# A minibinder against a TerB family protein

The binder covered a mostly helical surface on a TerB family tellurite resistance protein from Dactylosporangium, where a hydrophobic patch was bordered by charged and polar residues.

Target sequence: MGEGEHEFEPRSRVGTVFVALLSGDEKAAGAAAEQPPEEHDGEVLAAAIRLAVRSLFDEDTPPEAVAEFVAAMRRDVEVNPAVAEALVRTQLGEEGLLADFGPQDVSDATWSMLGYLCEHRIGREDSLELVELAEREALPAV

Starting binder, 85 residues: ELDESLRPVIEAFLPGPPDEEQERRQQEFIERLLAADAESPAEVRRIFREVFGPDAPPDGPFNPALDLFTFVILFLLRRYRRRRR

A model of the two together, with the target as the first chain:
Amino acid sequence: MGEGEHEFEPRSRVGTVFVALLSGDEKAAGAAAEQPPEEHDGEVLAAAIRLAVRSLFDEDTPPEAVAEFVAAMRRDVEVNPAVAEALVRTQLGEEGLLADFGPQDVSDATWSMLGYLCEHRIGREDSLELVELAEREALPAV
Amino acid sequence: ELDESLRPVIEAFLPGPPDEEQERRQQEFIERLLAADAESPAEVRRIFREVFGPDAPPDGPFNPALDLFTFVILFLLRRYRRRRR
Repeated sequence: MGEGEHEFEPRSRVGTVFVALLSGDEKAAGAAAEQPPEEHDGEVLAAAIRLAVRSLFDEDTPPEAVAEFVAAMRRDVEVNPAVAEALVRTQLGEEGLLADFGPQDVSDATWSMLGYLCEHRIGREDSLELVELAEREALPAV
Repeated sequence: ELDESLRPVIEAFLPGPPDEEQERRQQEFIERLLAADAESPAEVRRIFREVFGPDAPPDGPFNPALDLFTFVILFLLRRYRRRRR
């Protein structure tokens, strides 16, 4: 008995939230968000935003293109533009750019950018693959 | 439509089965989010704490438990607003 395709099943509450939202299952998203924080939540989120940004840009991307991306994003989501630009450039390899921002400000920008990218730039199926890859990078092997 | 999307999230996040008071607070939360045209995570967290008071997670400079809920709420609000354009 062979299934025609493998369906990704998330192993983390962060992954569960993304899969639920991308599948239109709001109740599942809320239930996952209620769960206590998990040890690797930060690593899943960090891998997700890195993969999402690198799906659009690379280390040769000029700073002007990053600024234009942030300006375009801010037409759809509220985000601190300095934090967002620093966050993108960090994913592209620059170091030290986030040191002067508070952790809540960085977290807020990370979530907002990831939501924007999944909803507006990457598409549902590619976003699901991105979440699977982020969990593979961040979570211990089973 | 929006109420149908957000209410299951709020109910799943809150402790215990909802009674009439919690249902009123859920409605108030949704109404305040819309009236304020809430766009930022900090605004969502503030409104949540104002409406749910002692049942809300405590304030602090960083609260990862509330961040994911806040993300879900904003994700759905943004999707709702986009579809109305």

The binder's fourth helix lay across the patch, with its first and third helices touching the margins. All structures and binding outcomes here were computed, not measured. Each design was made from, and compared with, the parent sequence, meaning the best binder up to that point. Mutations always refer to the binder.

## 1. Glutamate 39 to leucine

Glu39 sat in a binder loop, near the like charge of target Glu78. Mutating it to leucine left the predicted stability of the complex about unchanged, and the parent sequence was kept. Leu39 hardly reached Glu78, and the repulsion it removed was probably minor.

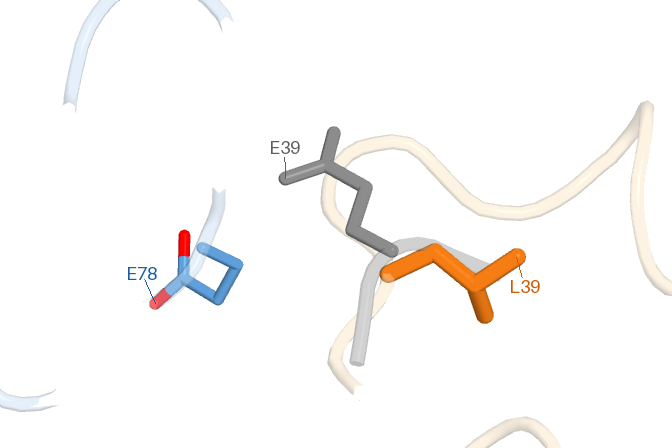
Glutamate 39 to leucine beside target Glu78, with the old side chain gray, the new one orange and target residues blue. Here and below, any dashes link polar atoms that lie close in one sampled model; only those that persist from model to model count as bonds in the text.

## 2. Arginine 79 to lysine

Arg79, on the fourth helix, formed a salt bridge with target Glu119 and a hydrogen bond to the backbone of target Leu21. With lysine there, predicted affinity fell. Lys79 only grazed both partners, suggesting that positive charge could not replace arginine's reach and branched hydrogen-bonding tip.

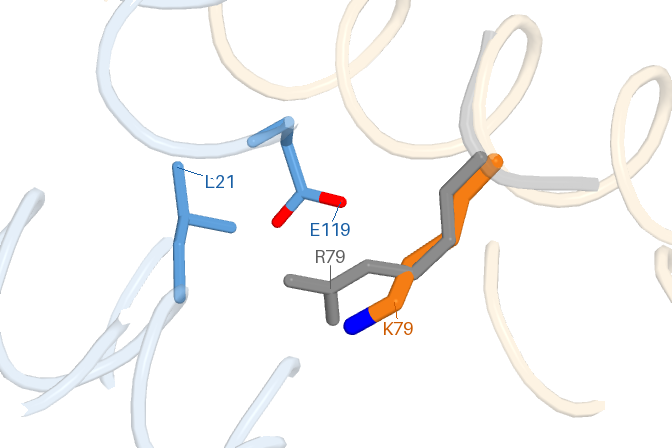
Arginine 79 to lysine, with target Leu21 and Glu119.

## 3. Arginine 45 to lysine and leucine 68 to tryptophan

Arg45, on the third helix, rested against target Gln104 and paired with Asp108. Leu68, on the fourth, lay among target Arg13, Val17, Ala33 and Trp111. Compared with the parent sequence, the double mutant showed a large loss of predicted affinity. It could not be placed reliably on the target. Crowding by tryptophan or a weakened salt bridge could have been responsible.

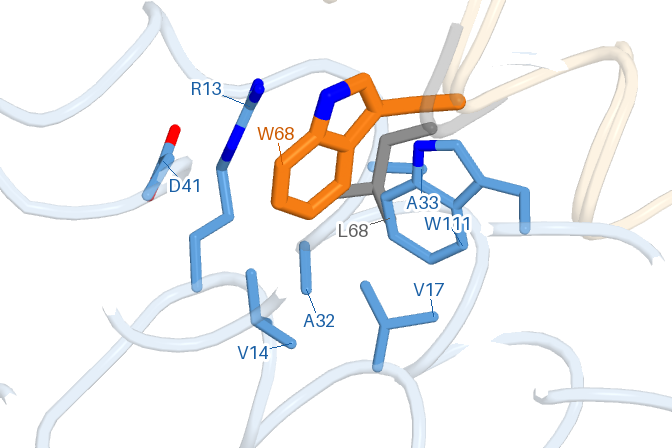
Leucine 68 to tryptophan, with target residues including Arg13, Val17, Ala33 and Trp111.

## 4. Phenylalanine 71 to tyrosine

Phe71 projected from the fourth helix into a pocket formed by target Val17, Phe18, Leu21, Trp111 and Gly115. The mutation to tyrosine strongly destabilized the modelled complex. Tyr71 lost contact with Val17 and Phe18, probably because the nonpolar pocket had neither room nor a partner for the hydroxyl.

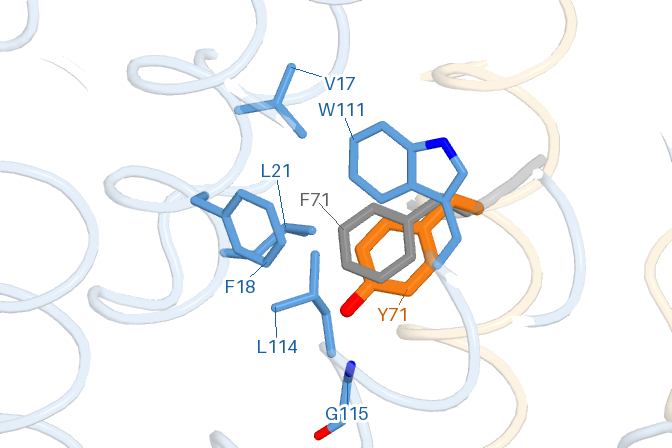
Phenylalanine 71 to tyrosine, with target Val17, Phe18, Leu21, Trp111, Leu114 and Gly115.

## 5. Glutamate 39 to histidine and phenylalanine 71 to tryptophan

Glu39 lay near target Glu78, and Phe71 filled the hydrophobic pocket. With both replaced, predicted affinity dropped steeply. His39 made little contact, while Trp71 kept target Trp111 and Gly115 but lost Val17, Phe18 and Leu21. Given designs 1 and 4, the oversized ring was the likelier cause, though it was not tested alone.

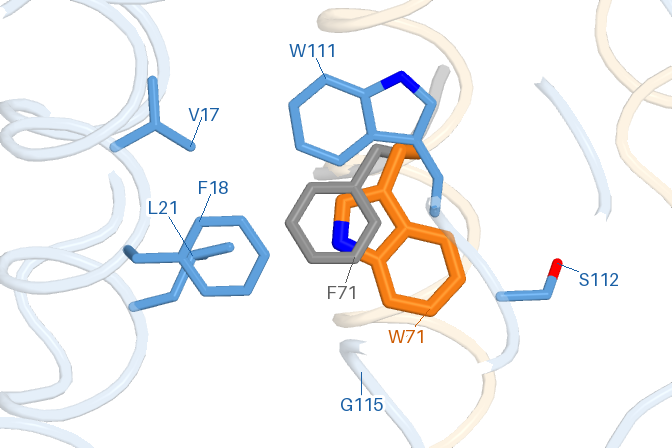
Phenylalanine 71 to tryptophan, with target Val17, Phe18, Leu21, Trp111, Ser112 and Gly115.

## 6. Alanine 65 to serine and leucine 76 to lysine

On the fourth helix, Ala65 touched target Pro37, and Leu76 touched target Leu21 and Glu26. This design showed about the same predicted affinity as the parent sequence and was not adopted. Ser65 hydrogen-bonded to the backbone of target Gln35, and Lys76 formed a salt bridge with Glu26. These gains may have been offset by the lost packing against Pro37 and Leu21.

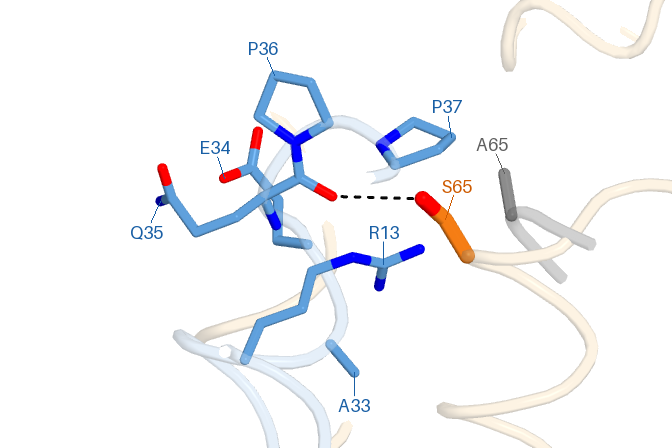
Alanine 65 to serine, with target Arg13 and the stretch from Ala33 to Pro37.

## 7. Arginine 79 to lysine and arginine 82 to histidine

Both binder arginines formed salt bridges with target Glu119. Arg79 also bonded to the target's Leu21 backbone, and Arg82 leaned on its His120. Together the mutations destabilized the predicted complex. Lys79 again fell short of its partners, and His82 made no lasting contact. Lysine alone had already done comparable harm, so the histidine's share was unclear.

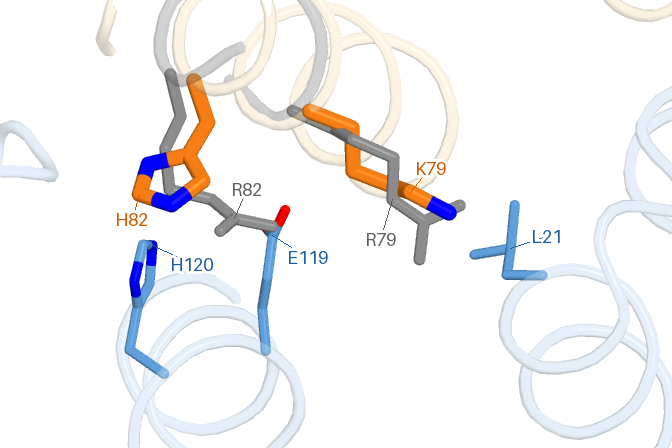
Arginine 79 to lysine and arginine 82 to histidine, with target Leu21, Glu119 and His120.

## 8. Arginine 79 to tyrosine

Arg79 linked target Glu119 and the Leu21 backbone. When it became tyrosine, predicted affinity fell sharply. Tyr79 merely brushed Glu119, and a new hydrogen bond from binder Tyr80 to target Glu26 did not compensate. Losing the charge as well as arginine's shape may explain why tyrosine fared worse than lysine.

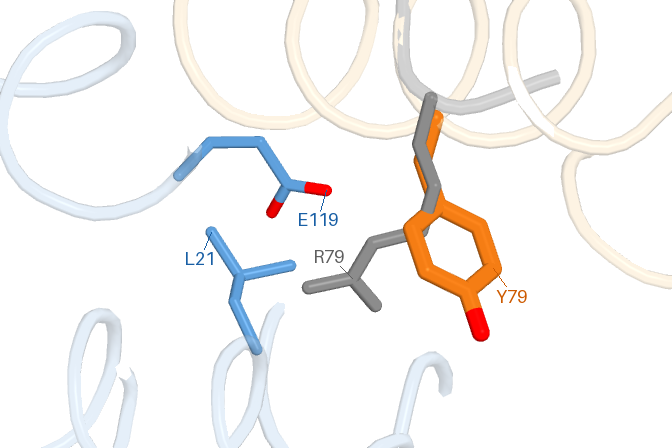
Arginine 79 to tyrosine, with target Leu21 and Glu119.

## 9. Phenylalanine 69 to leucine

Phe69, on the fourth helix, had only a marginal contact with target Ala33. Relative to the parent sequence, the leucine mutant lost predicted affinity. Leu69 had no stable target contact, and on the binder's first helix Ala12 lost target Ala31 while Phe13 lost Ala33 and Glu34. The ring may have helped position that helix.

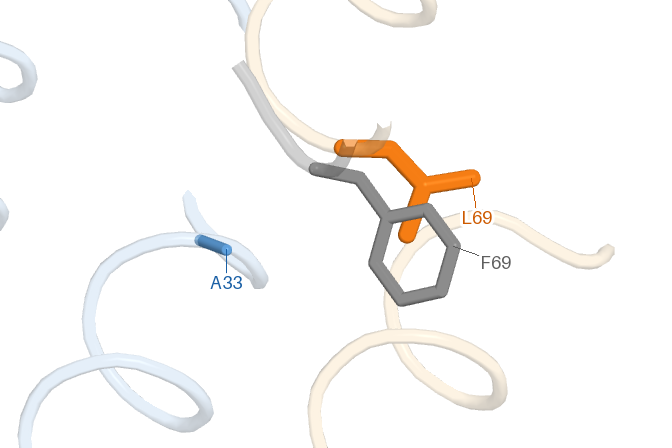
Phenylalanine 69 to leucine, with target Ala33.

## 10. Proline 8 to alanine and alanine 12 to glycine

On the first helix, Pro8 met target Lys27, and Ala12 met target Gly30 and Ala31. The two mutations stabilized the modelled complex, and this design became the parent sequence. Ala8 lay against both Glu26 and Lys27, while Gly12 only skimmed the surface. Binder Ser5 gained a hydrogen bond to target Glu26 and binder Phe13 reached Gly30, although binder Asp67 lost its bond to target Ser107. Removing proline may have let the helix settle better.

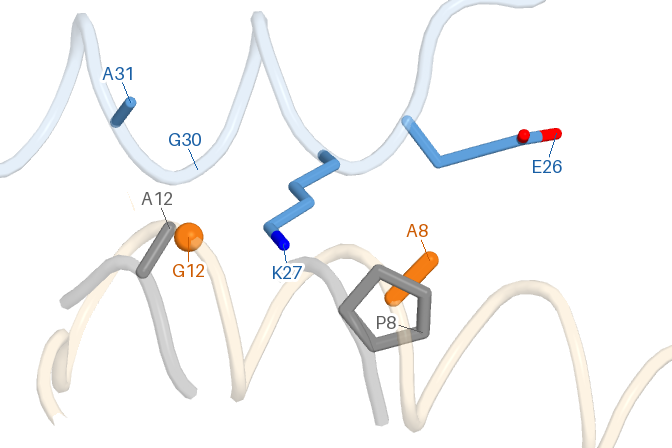
Proline 8 to alanine and alanine 12 to glycine, with target Glu26, Lys27, Gly30 and Ala31.

## 11. Valine 72 to phenylalanine and leucine 76 to lysine

Val72 sat against target Leu21 and Ala29, one helical turn from Leu76, which touched Leu21 and Glu26. With these mutations, predicted affinity plunged, and no reliable bound arrangement emerged. Since Lys76 had been tolerated in design 6, the likelier problem was a phenyl ring in a space suited to valine.

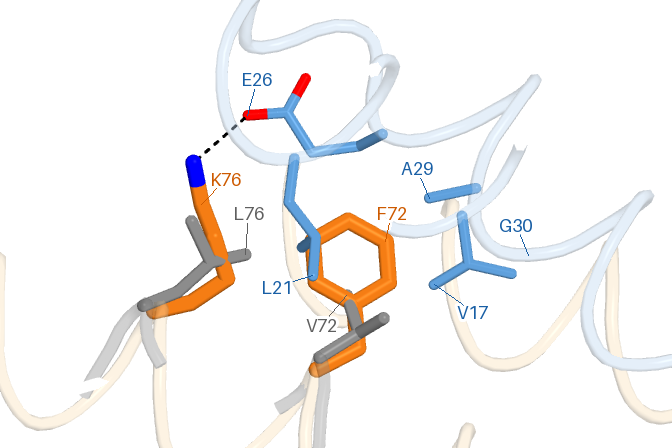
Valine 72 to phenylalanine and leucine 76 to lysine, with target Val17, Leu21, Glu26, Ala29 and Gly30.

## 12. Leucine 68 to isoleucine

Leu68 contacted target Arg13, Val17, Ala33 and Trp111. The isoleucine mutant roughly matched the parent sequence in predicted affinity and did not replace it. Ile68 kept all these neighbors except Arg13, so the site appeared to accept either branching pattern.

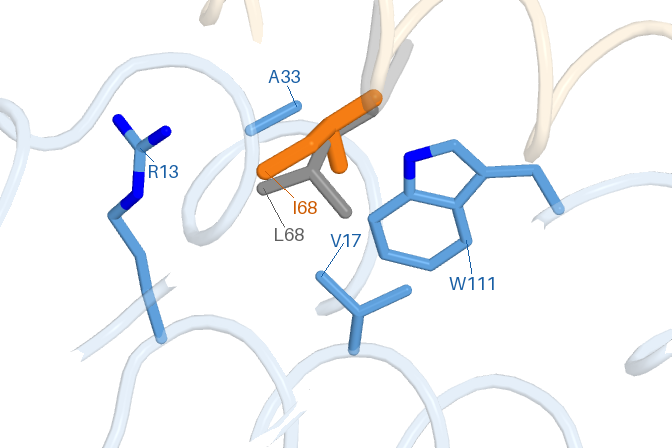
Leucine 68 to isoleucine, with target Arg13, Val17, Ala33 and Trp111.

## 13. Proline 64 to alanine and leucine 68 to alanine

Binder Pro64 touched target Pro37 and hydrogen-bonded through its backbone to target Arg13, while Leu68 occupied the neighboring hydrophobic site. The paired alanines left the predicted complex about as stable as before, and the parent sequence stayed. Ala64 kept the backbone bond but lost Pro37, and Ala68 retained only target Ala33 and Trp111. Leucine's full bulk seemed dispensable, at least alongside Ala64.

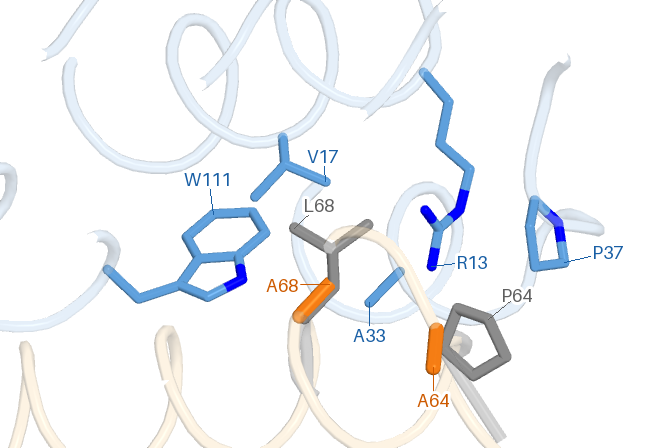
Proline 64 to alanine and leucine 68 to alanine, with target Arg13, Val17, Ala33, Pro37 and Trp111.

## 14. Glycine 12 to alanine

Gly12 lay lightly over target Lys27, Gly30, Ala31 and Glu34. With alanine restored, predicted affinity held roughly steady, so Gly12 was retained. Ala12 packed against Lys27, Gly30 and Ala31, while binder Ala8 lost its contacts. The result suggested that the gain in design 10 owed more to replacing Pro8 than to introducing glycine.

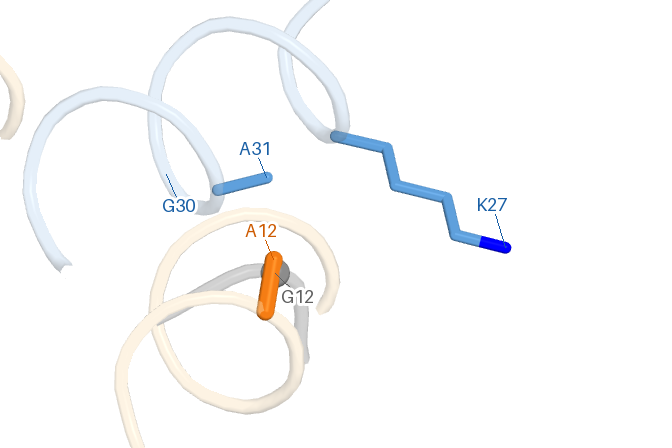
Glycine 12 to alanine, with target Lys27, Gly30 and Ala31.

## 15. Alanine 65 to tryptophan and aspartate 67 to leucine

In this parent sequence, Ala65 only grazed target Arg13 and Ala33. Asp67 hydrogen-bonded to target Gln104, close to the like charge of Asp108. The double mutant showed a large loss of predicted affinity. Trp65 rested on target Pro37, while Leu67 scarcely touched Gln104 and Ser107. The lost hydrogen bond, tryptophan's bulk or both may have been responsible.

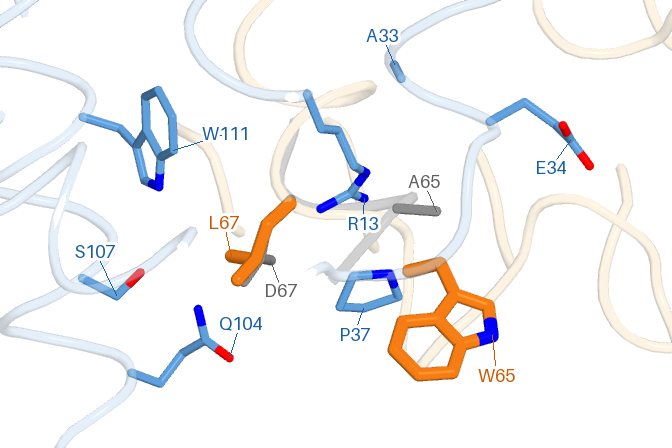
Alanine 65 to tryptophan and aspartate 67 to leucine, with target residues including Pro37, Gln104 and Ser107.

## 16. Alanine 65 to glutamine

Ala65 made only faint contact with target Arg13 and Ala33. Mutating it to glutamine stabilized the predicted complex, and the mutation was kept. Gln65 hydrogen-bonded to the backbone of target Glu34 and packed along Glu34, Gln35 and Pro37. Its long, flexible side chain probably helped by supplying both bonding and packing, whereas serine in design 6 had supplied only a bond.

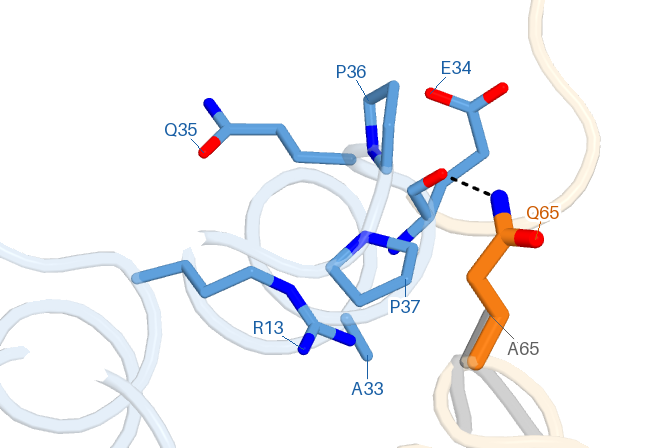
Alanine 65 to glutamine, with target Arg13 and the stretch from Ala33 to Pro37.

## The resulting binder

Design 16 was the best overall, carrying proline 8 to alanine, alanine 12 to glycine and alanine 65 to glutamine. Its interface was modelled with confidence, and its predicted binding was far better than that of the starting binder.

Final sequence: ELDESLRAVIEGFLPGPPDEEQERRQQEFIERLLAADAESPAEVRRIFREVFGPDAPPDGPFNPQLDLFTFVILFLLRRYRRRRR

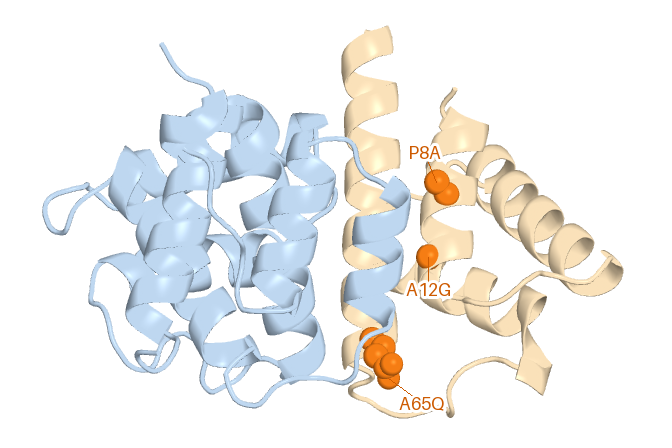
The whole final complex, with the target pale blue, the binder pale orange and side chains that differ from the start as orange spheres.

## What the predictions favored

The predictions favored a closely fitted hydrophobic face on the binder's fourth helix. Phe71 suited the pocket around target Val17, Phe18 and Trp111, with Val72 and the untested Phe75 against target Leu21. Position 68 accepted small or medium aliphatic side chains, and Phe69 was worth keeping despite its slight direct contact.

Around that core, they favored arginine at binder position 79 for target Glu119, and glutamine at 65 for the target's Glu34 to Pro37 stretch. The first helix did well with alanine at 8 and either glycine or alanine at 12. Binder Arg45, Asp67 and Arg82 made polar contacts that seemed prudent to preserve, although none was mutated alone.

The changes to avoid were tyrosine at 71, lysine or tyrosine at 79, and leucine at 69. Larger aromatic residues at 65, 68, 71 and 72 were also suspect, since each appeared in a double mutant with much weaker predicted binding.